# Shaping a nanobody against a DUF1059 domain-containing protein

Target, a DUF1059 domain-containing protein: MKSMTCKQLGGACDFEFQADTFEEIAELSKQHGMEMYQQQEPAHLDAMAKMQELMKDPAAMQVWYNNKKREFDES

Starting nanobody, numbered sequentially along the chain: QVQLQESGGGLVQAGSSLRLACAATGSTEGIKRMGWYRQAPGKQRGMVAIISDGGNAGYADSVKGRFTISRDNAKNTVYLQMNSLKPEDTATYYCHAIQILSNRRSMRLNQYWGQGTQVTVSS

This is the structural model for those sequences.
């Protein structure tokens, strides 16, 4: 069981995700993001817009993903 | 902790039906998805059917139209109705559950597996 925070994954807060794999951490982060979107929480909306801009470049997205997976693996 | 107990497996002839059940017990709050996976000798474990807590179901292509997953939320039990069984359906069938526990500061994802129940379909 390892953990990462919303901020570590490009979000806006210290909310913590706990799971055995990085893919499960990412699933929890997605669910948290949807909940923040439903609440229209301003800091998370801003963080989502920045992440959407990153995702326009597949190479940058892959680098981001690999770095976060490395952070998970080494934690 | 969550414990998963499968039942309903057996040896049947091709064309027959079986109904598997999986009961979840213990600390079952937060179970978001349950399902059935199967593993035949020499093959990897693969998804057969999954169902969310809202009742949305998904199936592997190989079982669509023949198998139906359902759940009884009051009993924390899922069922797999297997009709028109084929020898190719022979496998150990495993129940699987995903639990998501959350509070104001965190979420935790836990996975649970049953010990499996054997289904053997003879020609």
């Amino acid at each position: 069981m390892k953990s990462m925070t919303c901020k570590q994954l490009g979000g806006a807060c210290d909310f913590e995700f706990q799971a055995d794999t990085f893919e499960e951490i990412a699933e929890l982060s997605k669910q948290h993001g949807m909940e923040m979107y439903q609440q229209q929480e301003p800091a998370h909306l801003d963080a989502m817009a920045k992440m959407q801009e990153l995702m326009k470049d597949p190479a940058a997205m892959q680098v981001w993903y690999n770095n976060k997976k490395r952070e998970f693996d080494e934690s | 902790q969550v414990q998963l107990q499968e039942s309903g497996g057996g040896l049947v002839q091709a064309g027959s039906s079986l109904r598997l059940a999986c009961a979840a017990t213990g600390s079952t709050e937060g179970i978001k998805r349950m399902g059935w996976y199967r593993q035949a000798p020499g093959k990897q474990r693969g998804m057969v059917a999954i169902i969310s807590d809202g009742g949305n179901a998904g199936y592997a292509d190989s079982v669509k139209g023949r198998f139906t997953i359902s759940r009884d939320n009051a009993k924390n039990t899922v069922y797999l109705q297997m009709n028109s069984l084929k020898p190719e359906d022979t496998a150990t069938y495993y129940c699987h559950a995903i639990q998501i526990l959350s509070n104001r500061r965190s979420m935790r994802l836990n996975q649970y597996w049953g010990q499996g129940t054997q289904v053997t379909v003879s020609s």

All structures and outcomes described here are computed predictions, and none has been tested in the laboratory.

## CDR3 and the target's acidic patch

Round 1 pairs the nanobody swaps I100A and Q111S. Should both be made, recognition of the target is predicted to deteriorate. In the binder's CDR3 loop, Ile100 rests on target Leu28 and Gln111 hydrogen-bonds to target Glu24. Ala100 makes no lasting contact, and Ser111 only grazes target Asp20 and Glu24, so either shortening could be responsible. The starting design remains the parent, the best design so far, which is replaced only when a variant improves on it.

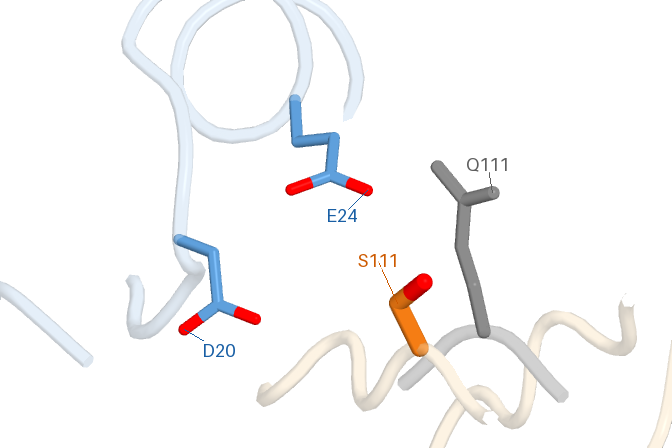
Q111S beside target Asp20 and Glu24, with the old side chain in gray, the new one in orange and target residues in blue. The close-ups each come from a single predicted structure, whose polar contacts are dashed; a bond that most other predictions lack is treated as absent in the text.

Round 2 makes L109K, and the binder is likely on par with the parent. Like leucine, lysine forms a backbone hydrogen bond with target Gln18 and lies against target Glu24 and Leu28. It adds salt bridges to target Glu24 and Glu27, but binder Ile100 loses its contact with Leu28. Gain and loss may cancel, and the swap is not kept.

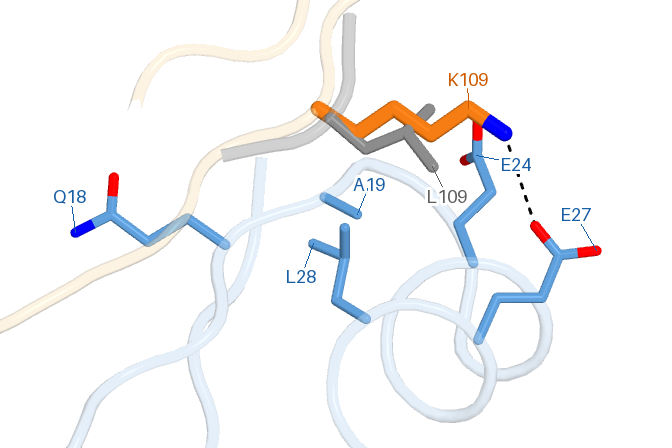
L109K with target Gln18, Ala19, Glu24, Glu27 and Leu28.

Round 3 combines R105T and Q111K. Our model suggests that the pair greatly enhances recognition. Thr105 keeps arginine's backbone hydrogen bond to target Glu16. Lys111 replaces glutamine's hydrogen bond to target Glu24 with salt bridges to both Asp20 and Glu24. A positive charge between these acids is a plausible source of the gain, although this round cannot separate the swaps. The variant becomes the parent.

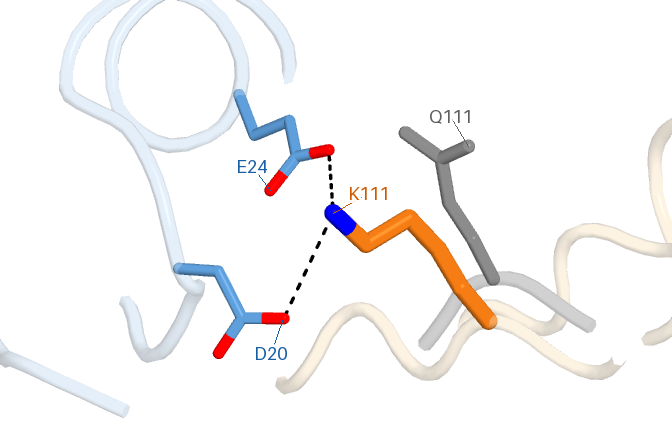
Q111K with target Asp20 and Glu24.

Round 4 introduces I100V and K111L. After these swaps, predicted affinity is far lower. The variant cannot be placed reliably on the target, so its contacts are unknown. Leucine cannot form the salt bridges of Lys111, and valine has less reach than isoleucine toward target Leu28, either of which might matter.

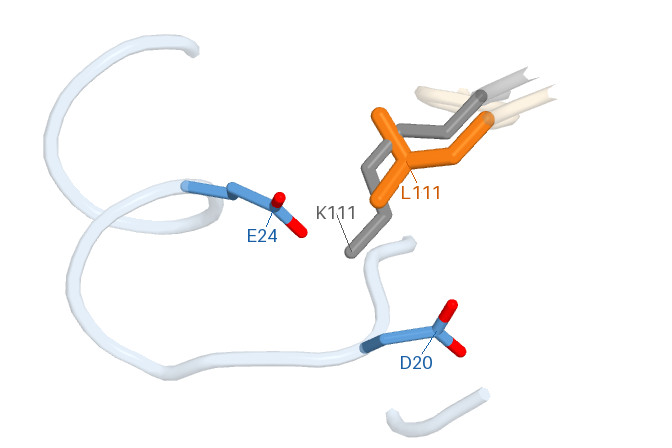
K111L with target Asp20 and Glu24.

## CDR1 and the strand pairing

Round 5 joins R33K to R108E. One would expect this variant to bind more weakly than the parent. Arg33, in the binder's CDR1, forms a salt bridge with target Glu27 that lysine fails to maintain despite its matching charge. Glu108 still lies against target Met1 and Gln18, and binder Met107 gains contact with target Phe17. The cost may come from the lost bridge or from adding negative charge near an acidic surface.

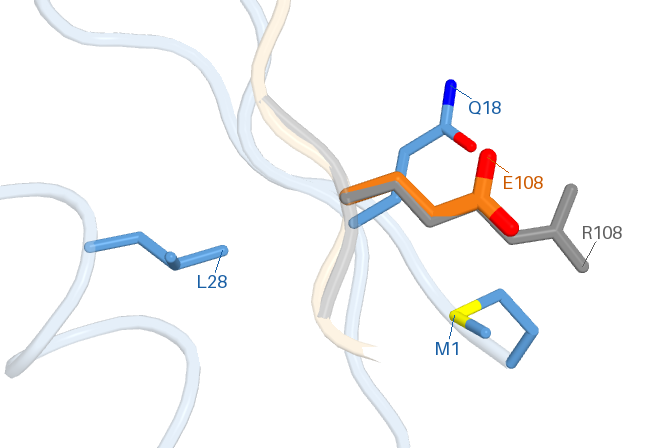
R108E with target Met1, Gln18 and Leu28.

Round 6 tests S106D. Following the swap, modelled binding is reduced. Both serine and aspartate sit against target Glu16, but aspartate brings a negative charge close to that glutamate, which probably repels it.

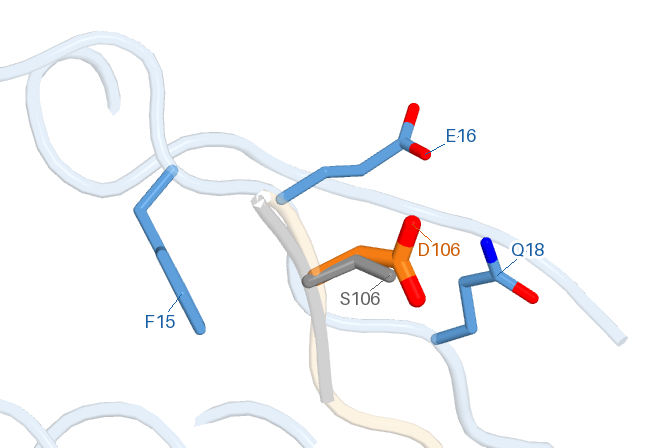
S106D with target Phe15, Glu16 and Gln18.

Round 7 pairs R104Y with M107P. Should both be made, recognition is expected to deteriorate sharply, and no dependable bound arrangement emerges. In the parent, Arg104 merely brushes target Phe15, whereas Met107 nestles against target Phe15, Leu28 and Gln31 and pairs its backbone with Glu16 and Gln18 of the target's strand. Proline has no amide hydrogen and could disrupt that pairing, though its effect is not isolated here.

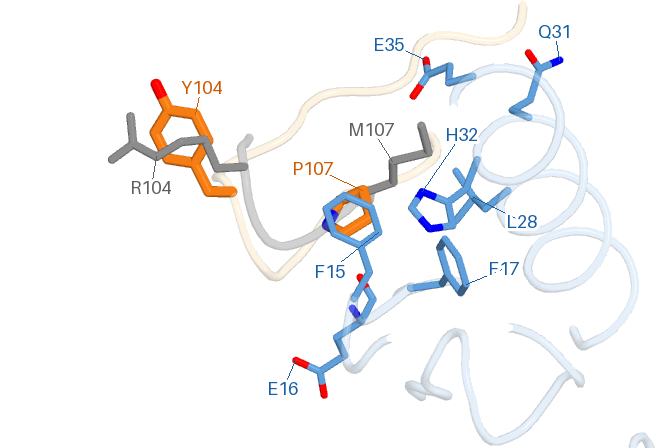
M107P and R104Y with target Phe15, Glu16, Phe17, Leu28, Gln31, His32 and Glu35.

Round 8 makes R33P and M107R, and the binder is likely looser than the parent. Pro33 gives up the salt bridge to target Glu27. Arg107 preserves the backbone pairing and the contacts with target Phe15 and Leu28, while trading contact with Gln31 for a salt bridge to Glu35. The new bridge apparently does not make up for the combined losses.

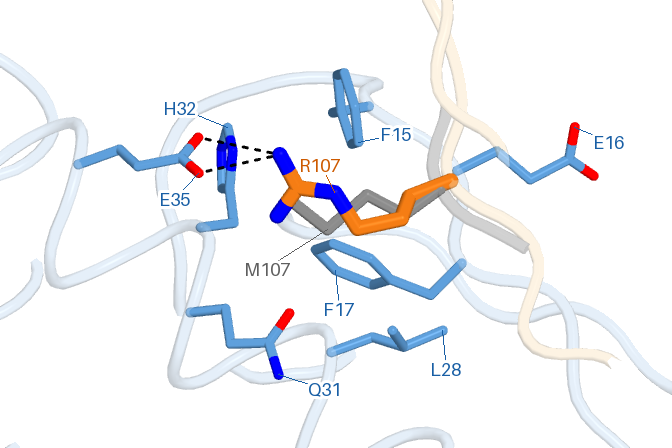
M107R with target Phe15, Glu16, Phe17, Leu28, Gln31, His32 and Glu35.

## The C-terminal side of CDR3

Round 9 tests K111G. Our model suggests that it hinders recognition. Glycine has no side chain to reach target Asp20 and Glu24, so both the packing and the salt bridges disappear. As a single swap, it supports a contribution from the lysine itself.

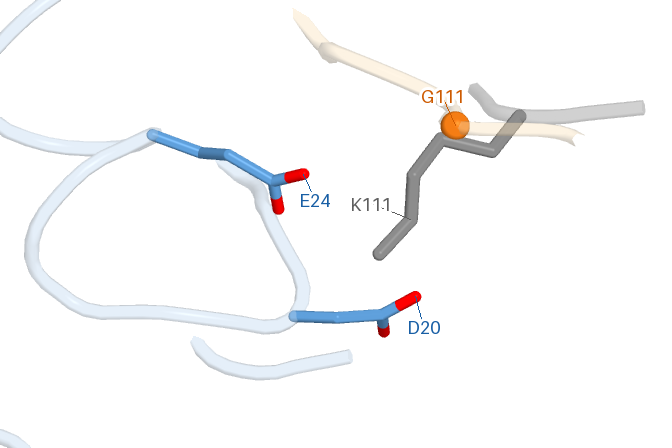
K111G with target Asp20 and Glu24.

Round 10 introduces R108H. After the swap, computed affinity is lower. Arginine lies along target Met1 and Gln18, but histidine reaches only Gln18. Its shorter reach may explain the decline, as may the loss of most of the positive charge.

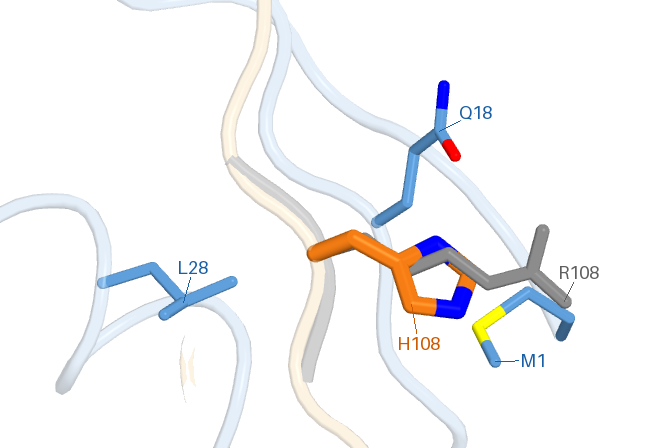
R108H with target Met1, Gln18 and Leu28.

Round 11 combines R104Q and L109P. One would expect much weaker binding than the parent's. Position 104 still only skims target Phe15. Pro109 loses the backbone hydrogen bond to target Gln18 and touches Ala19 in place of Glu24 and Leu28, while binder Lys111 loses its bridge to target Asp20. These changes suggest that proline disturbs this stretch of the loop, although R104Q may also contribute.

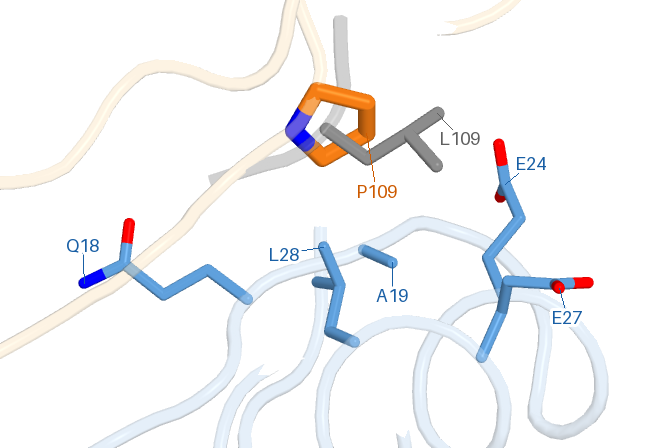
L109P with target Gln18, Ala19, Glu24, Glu27 and Leu28.

Round 12 makes L109E. Following this swap, predicted binding is greatly reduced. The backbone bond to target Gln18 survives, but glutamate leaves target Leu28 and places its charge near target Glu24. Binder Arg33 also loses its bridge to target Glu27. Since lysine matches leucine in round 2, the sign of the charge seems to matter.

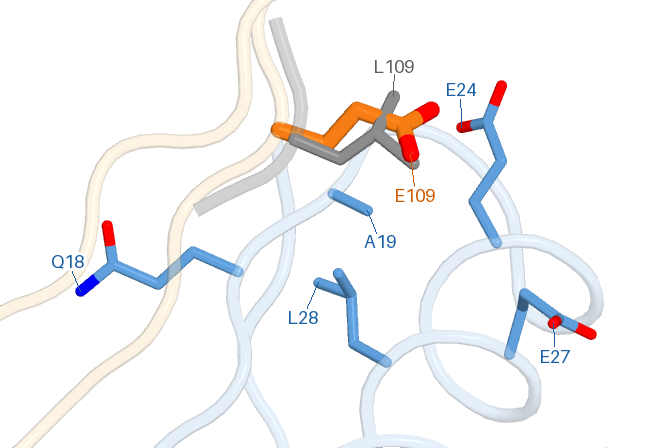
L109E with target Gln18, Ala19, Glu24, Glu27 and Leu28.

Round 13 tests K111R. Should it be made, recognition is predicted to deteriorate. Arginine keeps the packing and salt bridge with target Glu24 but loses both with Asp20. Positive charge alone seems insufficient, perhaps because lysine's compact tip fits between the acids better than arginine's broad, flat one.

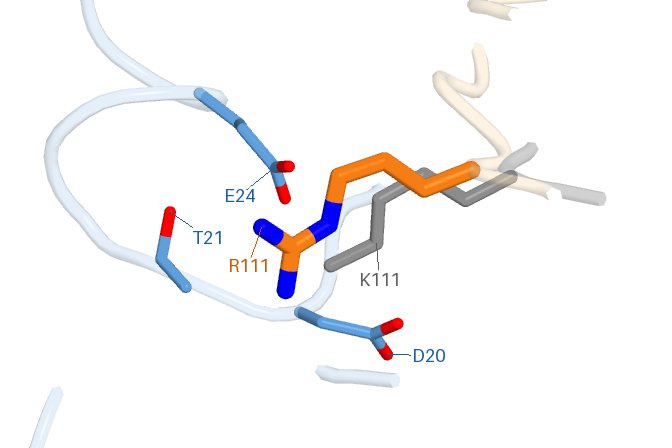
K111R with target Asp20, Thr21 and Glu24.

## The target helix and the edges of the site

Round 14 introduces I100F, and the binder is likely tighter than the parent. Isoleucine touches only target Leu28, whereas phenylalanine spreads across Glu27, Leu28 and Gln31 of the helix. Binder Lys111 no longer presses against target Asp20 but retains the salt bridge. Broader coverage by the ring probably explains the gain, and the swap is carried forward.

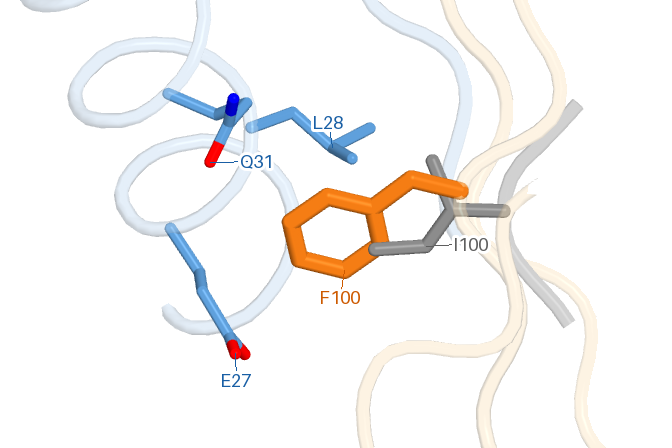
I100F with target Glu27, Leu28 and Gln31.

Round 15 pairs A57T with L109F. Our model suggests that together they enhance recognition. Phe109 retains leucine's backbone bond to target Gln18 and its contacts with Glu24 and Leu28, and extends to Ala19 and Glu27. Binder position 57, in CDR2, has no stable target contact before or after. The contacts point toward the larger ring without proving it responsible, and both swaps enter the parent.

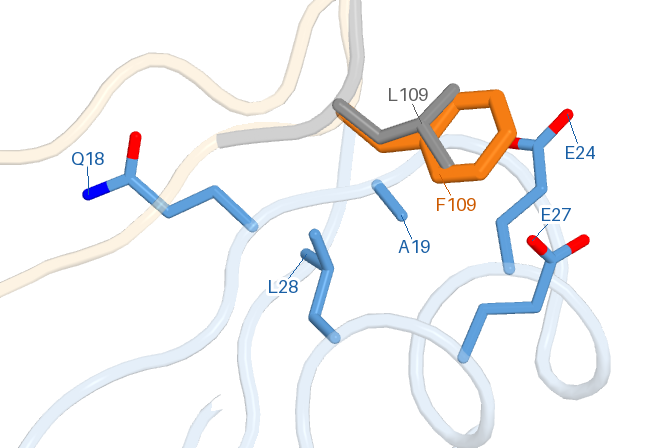
L109F with target Gln18, Ala19, Glu24, Glu27 and Leu28.

Round 16 makes F100T and R104W. After these swaps, expected affinity is far lower. Thr100 loses target Glu27 and scarcely reaches Leu28 and Gln31, while binder Lys32 loses a hydrogen bond to that same Gln31. Trp104, like arginine, only grazes target Phe15, so its bulk seems to offer nothing in exchange for the uncovered helix.

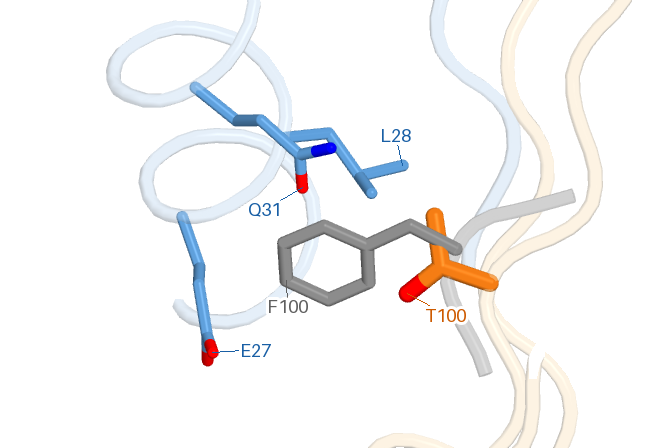
F100T with target Glu27, Leu28 and Gln31.

Round 17 combines R33H and R108I. One would expect this variant to bind less tightly than the parent. Ile108 keeps the contacts with target Met1 and Gln18, but target Glu27 loses both its salt bridge to binder position 33 and its contact with binder Phe100. Those losses could account for the result, as could removing the charge at binder position 108.

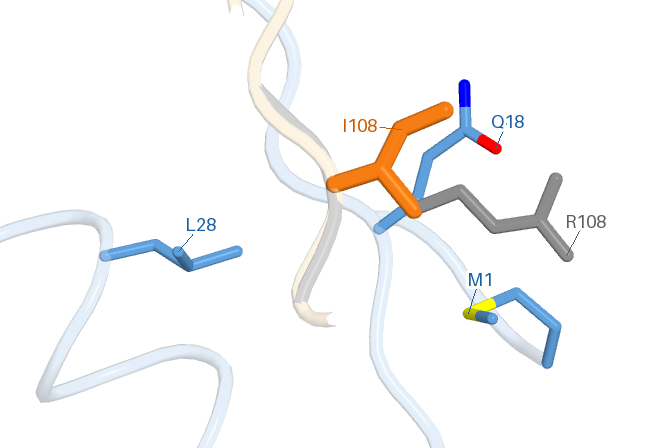
R108I with target Met1, Gln18 and Leu28.

Round 18 tests F109K. Following the swap, modelled binding is sharply reduced. Lysine keeps the backbone bond and forms salt bridges with target Glu24 and Glu27, but lacks the ring's packing against Ala19 and Glu27. Binder Arg33 and Phe100 also lose target Glu27, and binder Lys32 loses target Gln31. Lysine can stand in for leucine in round 2, yet it apparently cannot replace a ring that may also steady its neighbors.

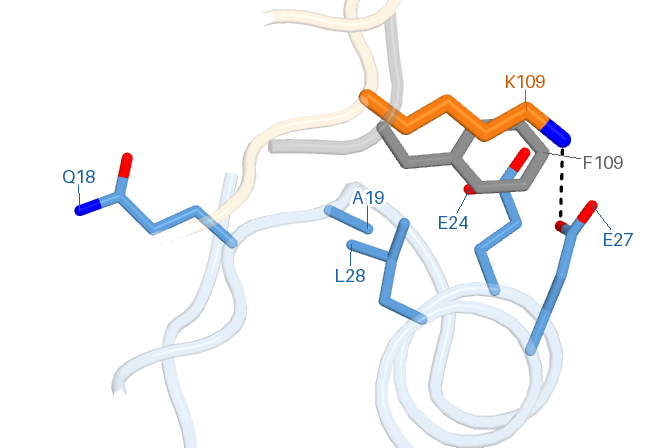
F109K with target Gln18, Ala19, Glu24, Glu27 and Leu28.

Round 19 makes the reversion T105R. Should arginine return, recognition is predicted to continue essentially unaltered. Either residue binds target Glu16 through the backbone, so the side chain seems to matter little. This supports Q111K as the main source of the gain in round 3. The parent keeps Thr105.

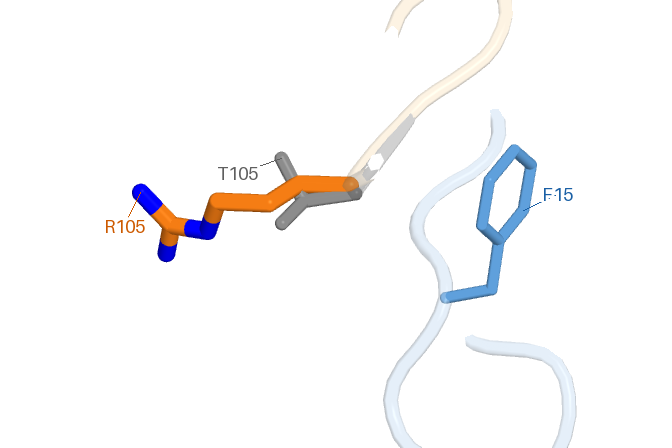
T105R with target Phe15.

## The whole interface

The best design is the variant from round 15, which carries A57T, I100F, R105T, L109F and Q111K and is predicted to bind far better than the starting nanobody.

Final sequence: QVQLQESGGGLVQAGSSLRLACAATGSTEGIKRMGWYRQAPGKQRGMVAIISDGGNTGYADSVKGRFTISRDNAKNTVYLQMNSLKPEDTATYYCHAIQFLSNRTSMRFNKYWGQGTQVTVSS

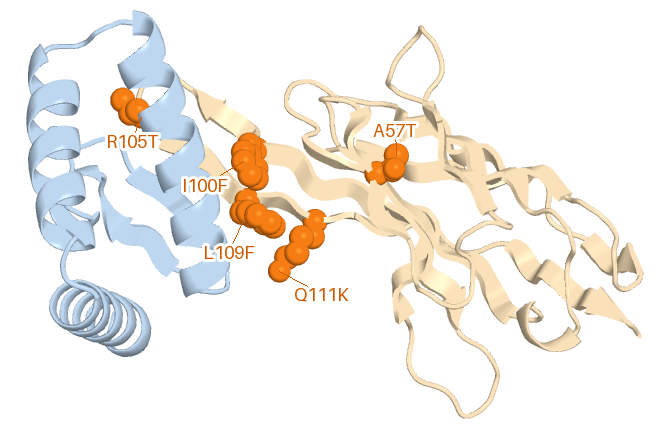
The final complex, with the target in pale blue, the binder in pale orange and side chains that differ from the start as orange spheres.

The predictions favor a binder whose backbone at positions 105, 107 and 109 pairs with the target strand at Glu16 and Gln18. They favor phenylalanines at binder positions 100 and 109 to cover the helix around target Leu28, with binder Met107 packed alongside. Positive binder residues complete the site: Lys111 bridges target Asp20 and Glu24, Arg33 meets target Glu27, and the long Arg108 reaches target Met1. Binder position 105 accepts threonine or arginine.

The same predictions argue against acidic side chains at binder positions 106 and 109, and against replacing Lys111, even with arginine. On the less direct evidence of paired swaps, they also discourage proline within the paired strand, small residues at position 100 and the loss of Arg33.